Mutations in an antibody Fv modelled against a Rhodobacterales fibronectin-binding protein

Target, fibronectin-binding protein (possibly one domain of it): MTHPFPTRREVLGSLLAAAVFAGAAAAQSISGSYRAEGRNPDGSTYSGTVQINDNGGVVEMNWQVGAQAYAGTGTRNGDVVWVDWGDTYPVVYVRMPSGELHGTWSNGRALERLIP

Starting Fv: VH: QVQLQESGPGLVKPSETLSLTCTVSGYSSIVQVYENWIRQPFGKGLEWMGYILGSTFTEFNPSLKNRVTISRDTSKNQFSLKLSSVTAADTAVYYCAREDRREKKYYWGQGTTVTVSS VL: DIQMTQSPSSLSASVGDRVTITCRASQDVDGYLNWYQQKPGKAPKLLIYYADSLQSGVPSRFSGSGSGTDYTFTISSLQPEDIATYFCQQDYGTPYTFGGGTKLEIK

The predicted pose of the binder on its target:
């Protein structure tokens, strides 16, 4: 078992000045239940589930991976999701046209795919 | 620095709902924070009742047969327990506990005694 | 449910003695095992988390070890203030479960 609680990292944020465009894109919620498939920094794989609550771009995430549960909070700005889950480095996802979220964690050394 | 305090009625009639609140002072983060209810009948061991993780994710002890609800009021820094259809077997000291796995800090309230009696 | 079998159920020892308490899980808990101290009339206090990590502010005479299903809690030199009941607890999977406790007394 290796579950790190290492130190944190920053993420670039952007302010969209176009309220008209932000209204349409930002309104598309990612709330729901997802299956998670991921790869740890050491190359080993994992699977689990994730519940996402997206309230106007304020995001809460709850993971269940094996016997362990995790919680994180963050923001969604358009198709980009940034989540502080207690690690030094955030998990960052991009929403795909399929509705999947594809992301990285552990300073880019690990991967996670969320399938609705 | 973080302190937890249980509050609620100490006496509950059979078949009614036991309702307790835990007030958390001194800290408000919910990232990797497990807020638990644990009870201890007099002279017996500890029984985990459930937790809330983050704002809404909950898990409950199946032994309590869906009688348990745990909720959180983030504006008041509180989380609450409801246990429905109580009997004398639910008489116990009830503890709230906060596990902060990011900071590796574990806090327990002082406990509150709840007696179920007619 | 993961059963936690703790032994002994009670223990008498002298100040300065080395005290050992064991806890066996009914399945592998992967180091997700905690040790608590509970004094009469008080809430449990966490001493050891994740099998062998000492909680902040806890004296170094307390330690934990083990892996898989078998875990051990040790007090290297018993002090008078260590009179309490000690519990193991797994947080590997829900429902979280506690051992039956070890009541520790001073001779």
């Amino acid at each position: 078992m290796t579950h790190p609680f290492p130190t944190r990292r920053e993420v670039l944020g952007s302010l969209l000045a176009a309220a008209v465009f932000a209204g349409a894109a930002a309104a598309q919620s990612i709330s729901g239940s997802y299956r998670a498939e991921g790869r740890n920094p050491d190359g080993s794989t994992y699977s689990g589930t994730v519940q996402i609550n997206d309230n106007g771009g304020v995001v809460e995430m709850n993971w269940q991976v094996g016997a362990q549960a995790y919680a994180g909070t963050g923001t969604r700005n358009g198709d980009v999701v940034w989540v502080d889950w207690g690690d030094t480095y955030p998990v960052v996802y991009v929403r795909m046209p399929s509705g999947e979220l594809h992301g990285t964690w552990s300073n880019g050394r690990a991967l996670e795919r969320l399938i609705p | 620095q973080v302190q937890l305090q249980e509050s609620g009625p100490g006496l509950v009639k059979p078949s009614e709902t036991l309702s307790l609140t835990c007030t958390v002072s001194g800290y408000s983060s919910i990232v990797q924070v497990y807020e638990n209810w644990i009870r201890q009948p007099f002279g017996k061991g500890l029984e985990w009742m459930g937790y809330i993780l983050g704002s809404t994710f909950t898990e409950f002890n199946p032994s309590l047969k869906n009688r348990v609800t745990i909720s959180r009021d983030t504006s008041k820094n509180q989380f609450s327990l409801k246990l429905s259809s109580v009997t004398a077997a639910d008489t116990a000291v009830y503890y709230c506990a906060r596990e902060d796995r990011r900071e590796k800090k574990y806090y327990w309230g002082q406990g509150t005694t709840v007696t179920v009696s007619s | 449910d993961i059963q936690m079998t703790q032994s002994p159920s009670s223990l008498s020892a002298s100040v300065g003695d080395r005290v050992t308490i064991t806890c066996r899980a009914s399945q592998d808990v992967d180091g997700y095992l905690n040790w608590y101290q509970q004094k009469p009339g008080k809430a449990p206090k966490l001493l050891i988390y994740y099998a062998d990590s000492l909680q902040s502010g806890v004296p170094s005479r307390f330690s934990g070890s083990g892996s898989g299903t078998d875990y051990t809690f040790t007090i290297s030199s018993l002090q008078p203030e260590d009179i309490a009941t000690y519990f193991c607890q797994q947080d590997y999977g829900t429902p979280y479960t506690f051992g039956g406790g070890t009541k520790l007394e001073i001779k």

The site comprises target strand residues, including E60, N62, Q68 to T73 and D84, and loop residues H3, A67, W85 and G86. Binder residues are marked HC (heavy chain) or LC (light chain), numbered sequentially along each chain; unmarked residues belong to the target. Structures and binding changes alike are computed, not measured. Each variant is built on the running best, initially the starting Fv, and its mutations are discarded unless stated otherwise.

LC G93N adds a side chain to a CDR-L3 glycine that grazes A67. With it in place, the binder is predicted to underperform the running best. No reliable pose emerges; the loop may need glycine's small size or backbone freedom.

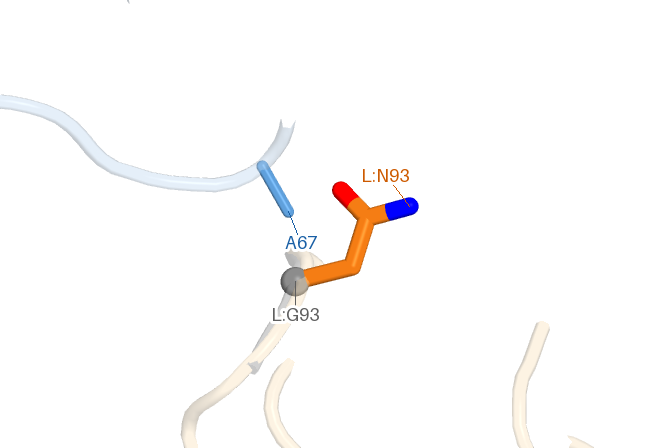
LC G93N laid onto the earlier pose near A67, with the old side chain gray, the new one orange and target residues blue. Here and below, any dashes link polar atoms that lie close in one sampled model; the discussion ignores those that don't recur across predictions.

HC V31S+R101S alters a CDR-H1 valine resting against D84 and W85 and a CDR-H3 arginine hydrogen-bonded to Q68. Engineered into the running best, the pair loosens predicted binding. The pose is uncertain. Serine offers less nonpolar surface than valine and less reach than arginine, so either change could be responsible.

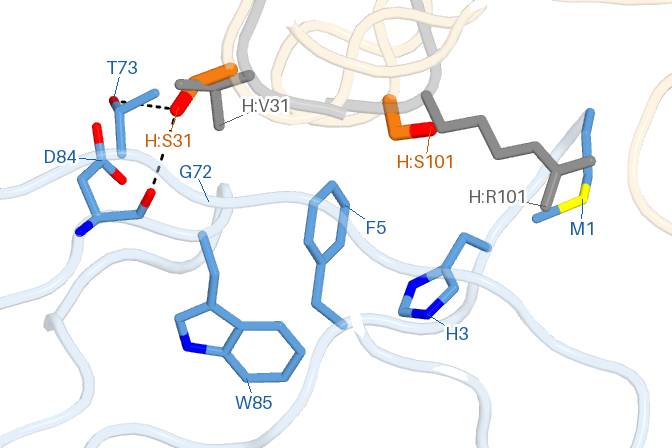
HC V31S+R101S with target residues including T73, D84 and W85.

HC Y34F removes the CDR-H1 hydroxyl that bonds to the backbone of A69. With it introduced, predicted affinity rises, and the mutation is kept. The ring now lies against A69, while HC Q32 trades a hydrogen bond to the W85 backbone for one to the A71 backbone. Nonpolar contact apparently suits this spot better than a hydroxyl, which must shed water to bind.

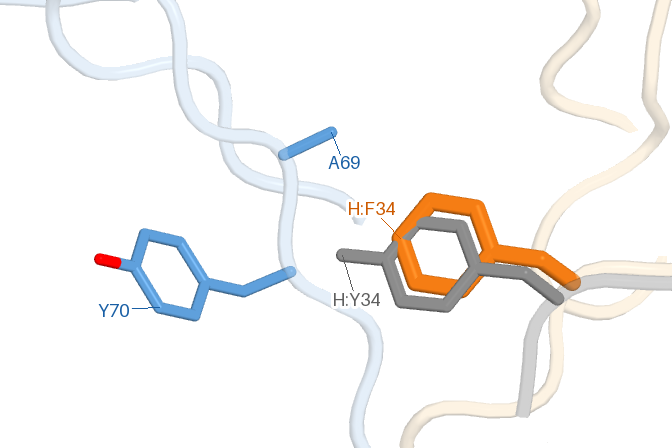
HC Y34F beside A69 and Y70.

HC L53K replaces a CDR-H2 leucine that covers A69, Y70 and A71 and bonds to N62 through its backbone. Carrying it, the modelled complex appears less stable than the running best. Its geometry is unresolved, but burying a charge against this largely nonpolar patch is probably costly.

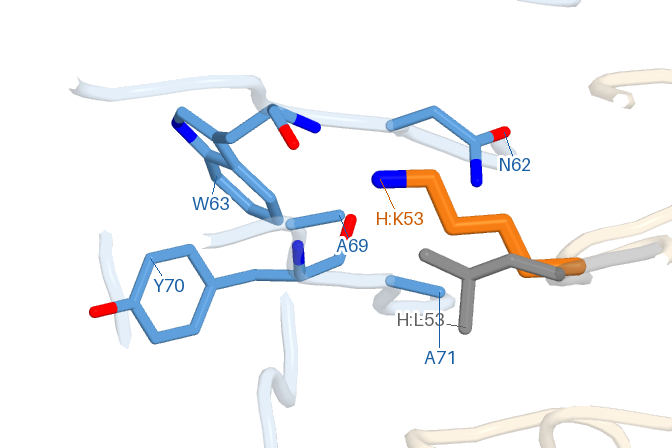
HC L53K laid onto the earlier pose near N62, A69, Y70 and A71.

HC S55R lengthens a CDR-H2 residue that hydrogen-bonds to E60. The predicted effect is that binding gets neither stronger nor weaker. The arginine lies along E60 and forms a salt bridge with it, the pose shifts, and HC Q32 regains its bond to the W85 backbone. The costs of desolvating and ordering a long charged side chain may cancel the benefit.

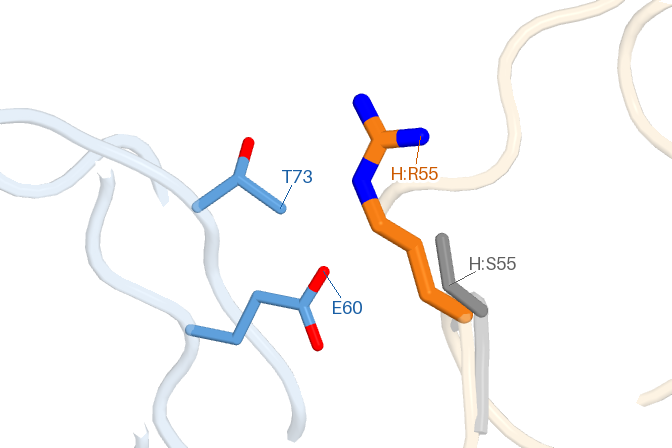
HC S55R near E60 and T73, with the old binder laid onto the new pose.

LC Y92M changes a CDR-L3 tyrosine that leans on A67 and bonds to Q68 through its backbone. This variant is expected to show weaker binding than the running best. The model cannot place it with confidence; a flexible methionine may be a poor substitute for the broad, rigid ring.

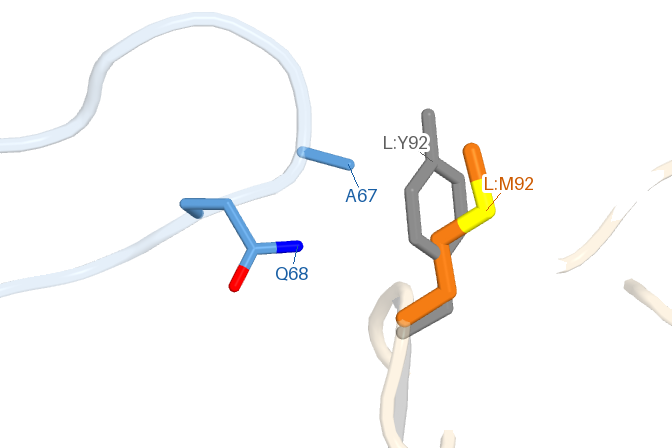
LC Y92M laid onto the earlier pose beside A67 and Q68.

HC V31L+F57T enlarges the valine against W85 and shrinks the CDR-H2 phenylalanine against N62. With both in place, the binder is predicted to underperform the running best by a wide margin. No dependable pose is found. Crowding near W85 and loss of the aromatic surface are both plausible causes, and this variant cannot separate them.

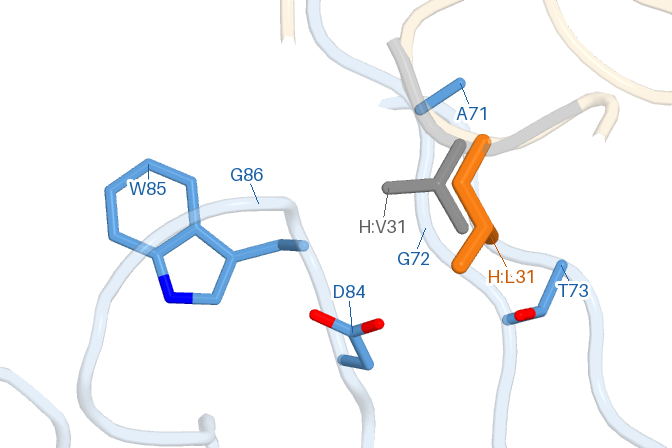
HC V31L laid onto the earlier pose near T73, D84 and W85.

HC R101N shortens the arginine, which now only brushes Q68. Engineered into the running best, it loosens predicted binding. The pose is again uncertain. So light a contact hardly explains the loss, and the arginine's charge or its influence on CDR-H3 shape may matter more.

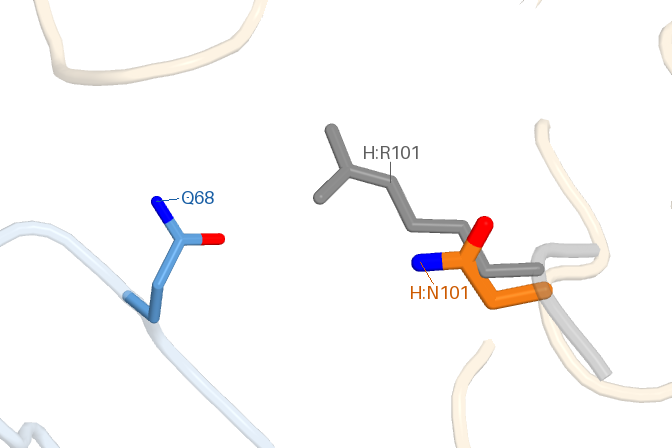
HC R101N laid onto the earlier pose near Q68.

HC G54L gives a side chain to a CDR-H2 glycine in marginal contact with A71. With it introduced, predicted affinity rises sharply, and the mutation is kept. Leucine nestles against E60, A71, G72 and T73. HC S55 adds a backbone hydrogen bond to E60, HC T56 bonds to N53, and HC F57 reaches N53, although HC L53 leaves A69 and Y70. The leucine likely fills vacant space over the small A71 and G72 and reseats the loop.

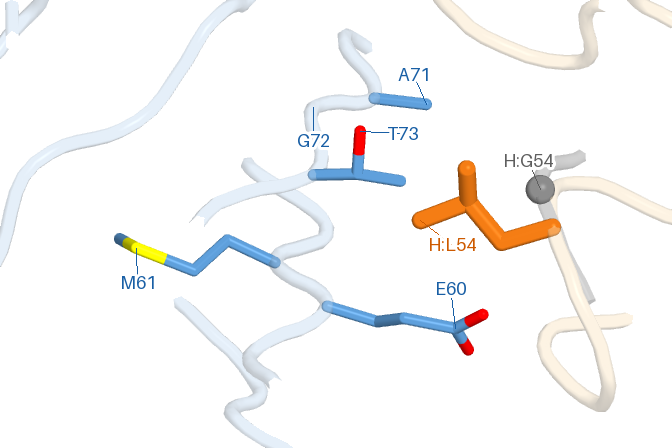
HC G54L near E60, A71, G72 and T73, with the old binder laid onto the new pose.

LC D91N neutralizes a CDR-L3 aspartate at the fringe of Q68. Carrying it, the modelled complex appears about as stable as the running best. The asparagine makes no persistent target contact, and HC R101 loses a hydrogen bond it has been making to the A69 backbone. Neither that bond nor the aspartate's charge seems essential.

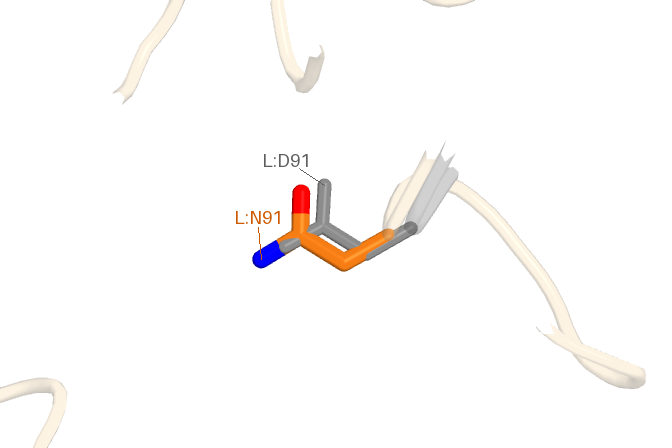
LC D91N, with no target residue close enough to be drawn.

HC R101M+LC D30Y replaces the arginine bonded to the A69 backbone and a CDR-L1 aspartate with no lasting target contact. The predicted effect is that binding gets weaker. Neither new residue engages the target steadily, and the HC Q32 hydrogen bond moves from the A71 backbone to that of W85. Methionine retains much of arginine's length but lacks its charged tip, a possible cause, though the tyrosine may contribute.

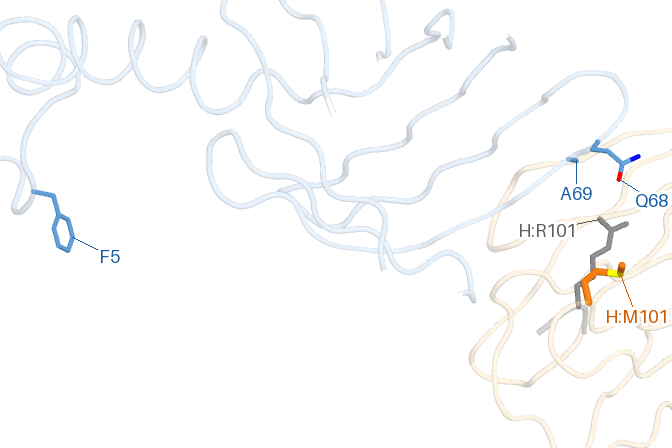
HC R101M with F5, Q68 and A69.

HC R101L puts a branched, nonpolar side chain in place of the same arginine bonded to A69. This variant is expected to show much weaker binding than the running best. It yields no trustworthy pose. Polar and nonpolar replacements have both fared poorly, suggesting a need for arginine's charge and reach together.

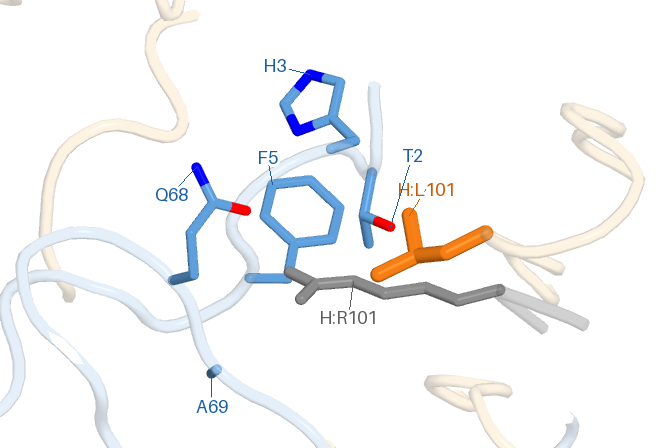
HC R101L with target residues including H3, F5, Q68 and A69.

HC S55N+LC Y92N changes the serine that bonds to E60 through side chain and backbone, and the tyrosine touching A67 and Q68. With both in place, the binder is predicted to underperform the running best severely. HC N55 still touches and bonds to E60 but loses the backbone bond, while HC Q32 gains a bond to the W85 backbone. LC N92 keeps its backbone bond to Q68 but gives up A67. Loss of the ring would fit the LC Y92M result, although either mutation may be responsible.

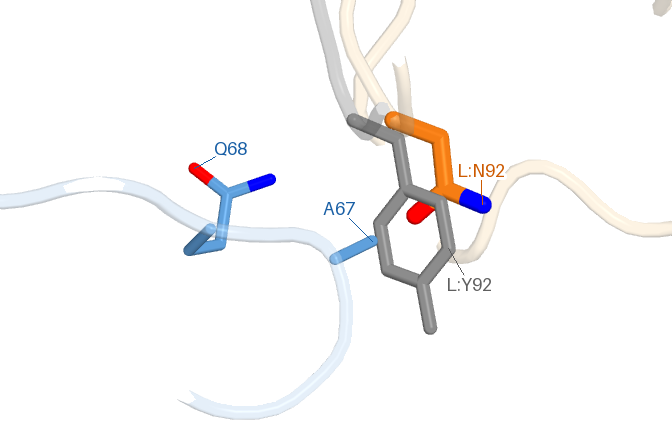
LC Y92N beside A67 and Q68.

HC I30L+LC Y49W alters a CDR-H1 isoleucine that skims E60 and a framework tyrosine with no regular target contact. Engineered into the running best, the pair greatly tightens predicted binding, and both are kept. The leucine only grazes A71, and the tryptophan makes no steady contact with the target. The contacts do not explain the gain, and neither mutation can be credited alone.

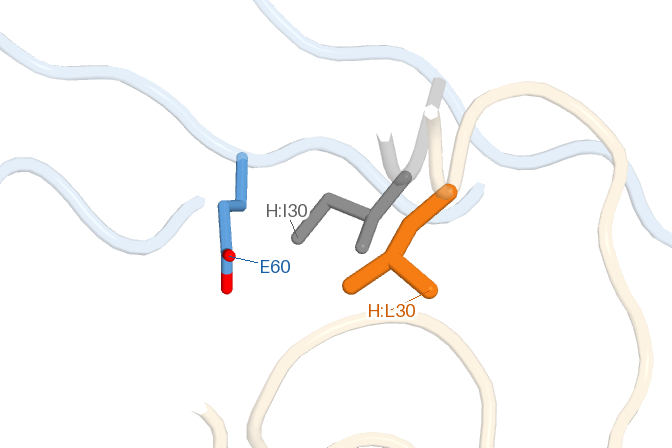
HC I30L near E60.

HC T56R replaces the CDR-H2 threonine hydrogen-bonded to N53. With it introduced, predicted affinity falls steeply. No credible pose results; arginine is probably too long to reproduce the close polar contact.

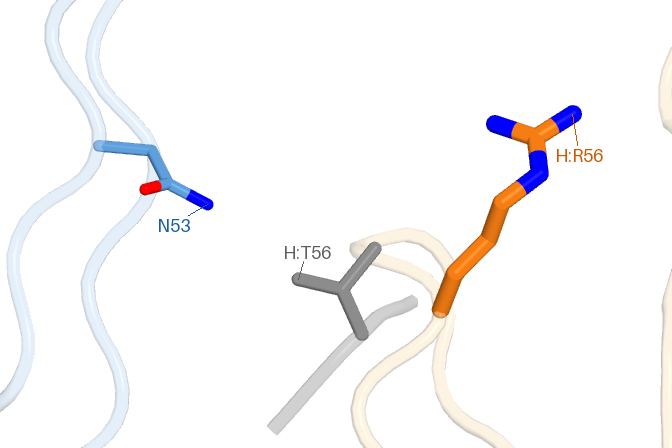
HC T56R near N53.

HC L54F+LC Y32L exchanges the leucine against E60 and A71 and a CDR-L1 tyrosine against Q68. Carrying both, the modelled complex appears roughly as stable as the running best. Phenylalanine spans E60, A71, G72 and T73, whereas LC L32 scarcely reaches Q68. HC T56 takes over from HC S55 in bonding to E60 and settles against N53, HC L53 meets N62, and HC V31 leaves T73. The space seems to accept a ring, though opposing effects of the two mutations could be cancelling.

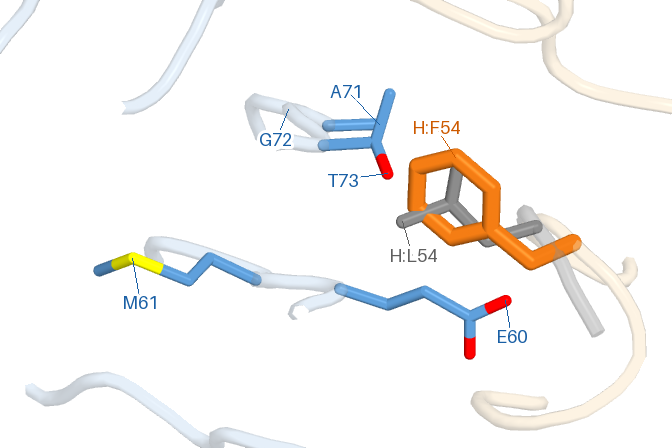
HC L54F near E60, A71, G72 and T73, with the old binder laid onto the new pose.

HC Q32N shortens by one methylene a glutamine that rests on Y70 and bonds to the A71 backbone through both side chain and backbone. The predicted effect is that binding gets much weaker. Asparagine keeps both links to A71 and adds one to the W85 backbone, but loses Y70. Glutamine's length probably allows packing that an extra hydrogen bond cannot replace.

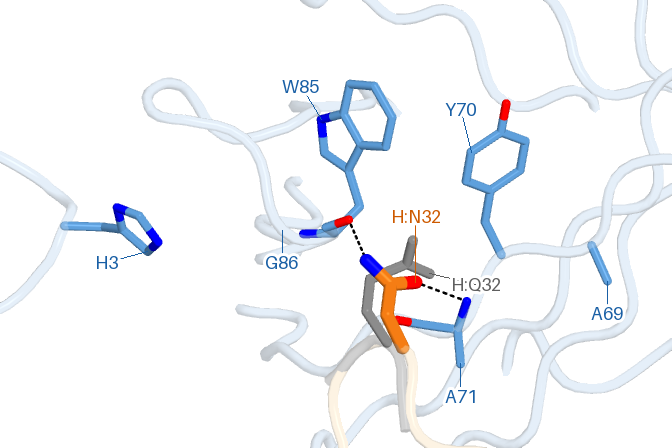
HC Q32N with target residues including Y70, A71 and W85.

The best design overall carries HC I30L+Y34F+G54L and LC Y49W. Its interface is confidently modelled, and it is predicted to bind far better than the starting Fv.

Final Fv: VH: QVQLQESGPGLVKPSETLSLTCTVSGYSSLVQVFENWIRQPFGKGLEWMGYILLSTFTEFNPSLKNRVTISRDTSKNQFSLKLSSVTAADTAVYYCAREDRREKKYYWGQGTTVTVSS VL: DIQMTQSPSSLSASVGDRVTITCRASQDVDGYLNWYQQKPGKAPKLLIWYADSLQSGVPSRFSGSGSGTDYTFTISSLQPEDIATYFCQQDYGTPYTFGGGTKLEIK

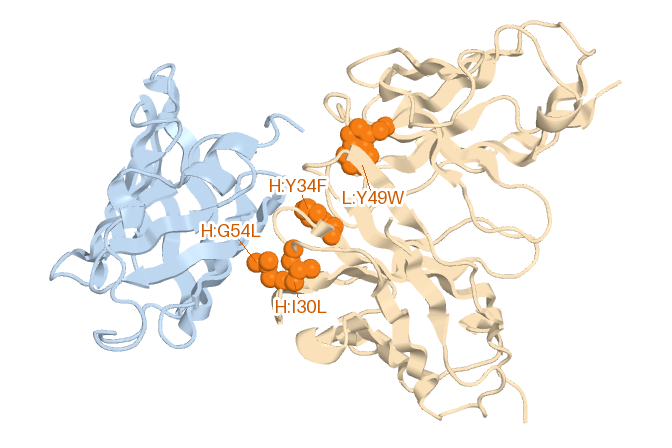
The final complex, with the target pale blue, the binder pale orange and side chains that differ from the start as orange spheres.

The predictions favor nonpolar cover over the target's A69 to T73 strand: phenylalanine at HC 34, leucine at HC 53, and a large hydrophobic residue such as leucine at HC 54. Glutamine at HC 32 anchors this strand by pairing with A71 and lying against Y70. Alongside, they favor small hydroxyl residues at HC 55 and HC 56, facing E60 and N53, and tyrosine at LC 92 against A67. HC V31 against T73, D84 and W85, and HC F57 across Q51, N53 and E60 to N62, also carry the modelled interface, though each was changed only in pairs. HC R102, never varied, forms a salt bridge with D84 and touches H3, F5 and G86.

The predictions also favor retaining HC R101, LC G93 and the HC L30 and LC W49 pair, despite their sparse contacts. They argue against lysine at HC 53, arginine at HC 56, shortening HC Q32 and removing the LC Y92 ring. An added salt bridge to E60 brings no predicted gain, whereas filling the space above A71 and G72 brings a large one.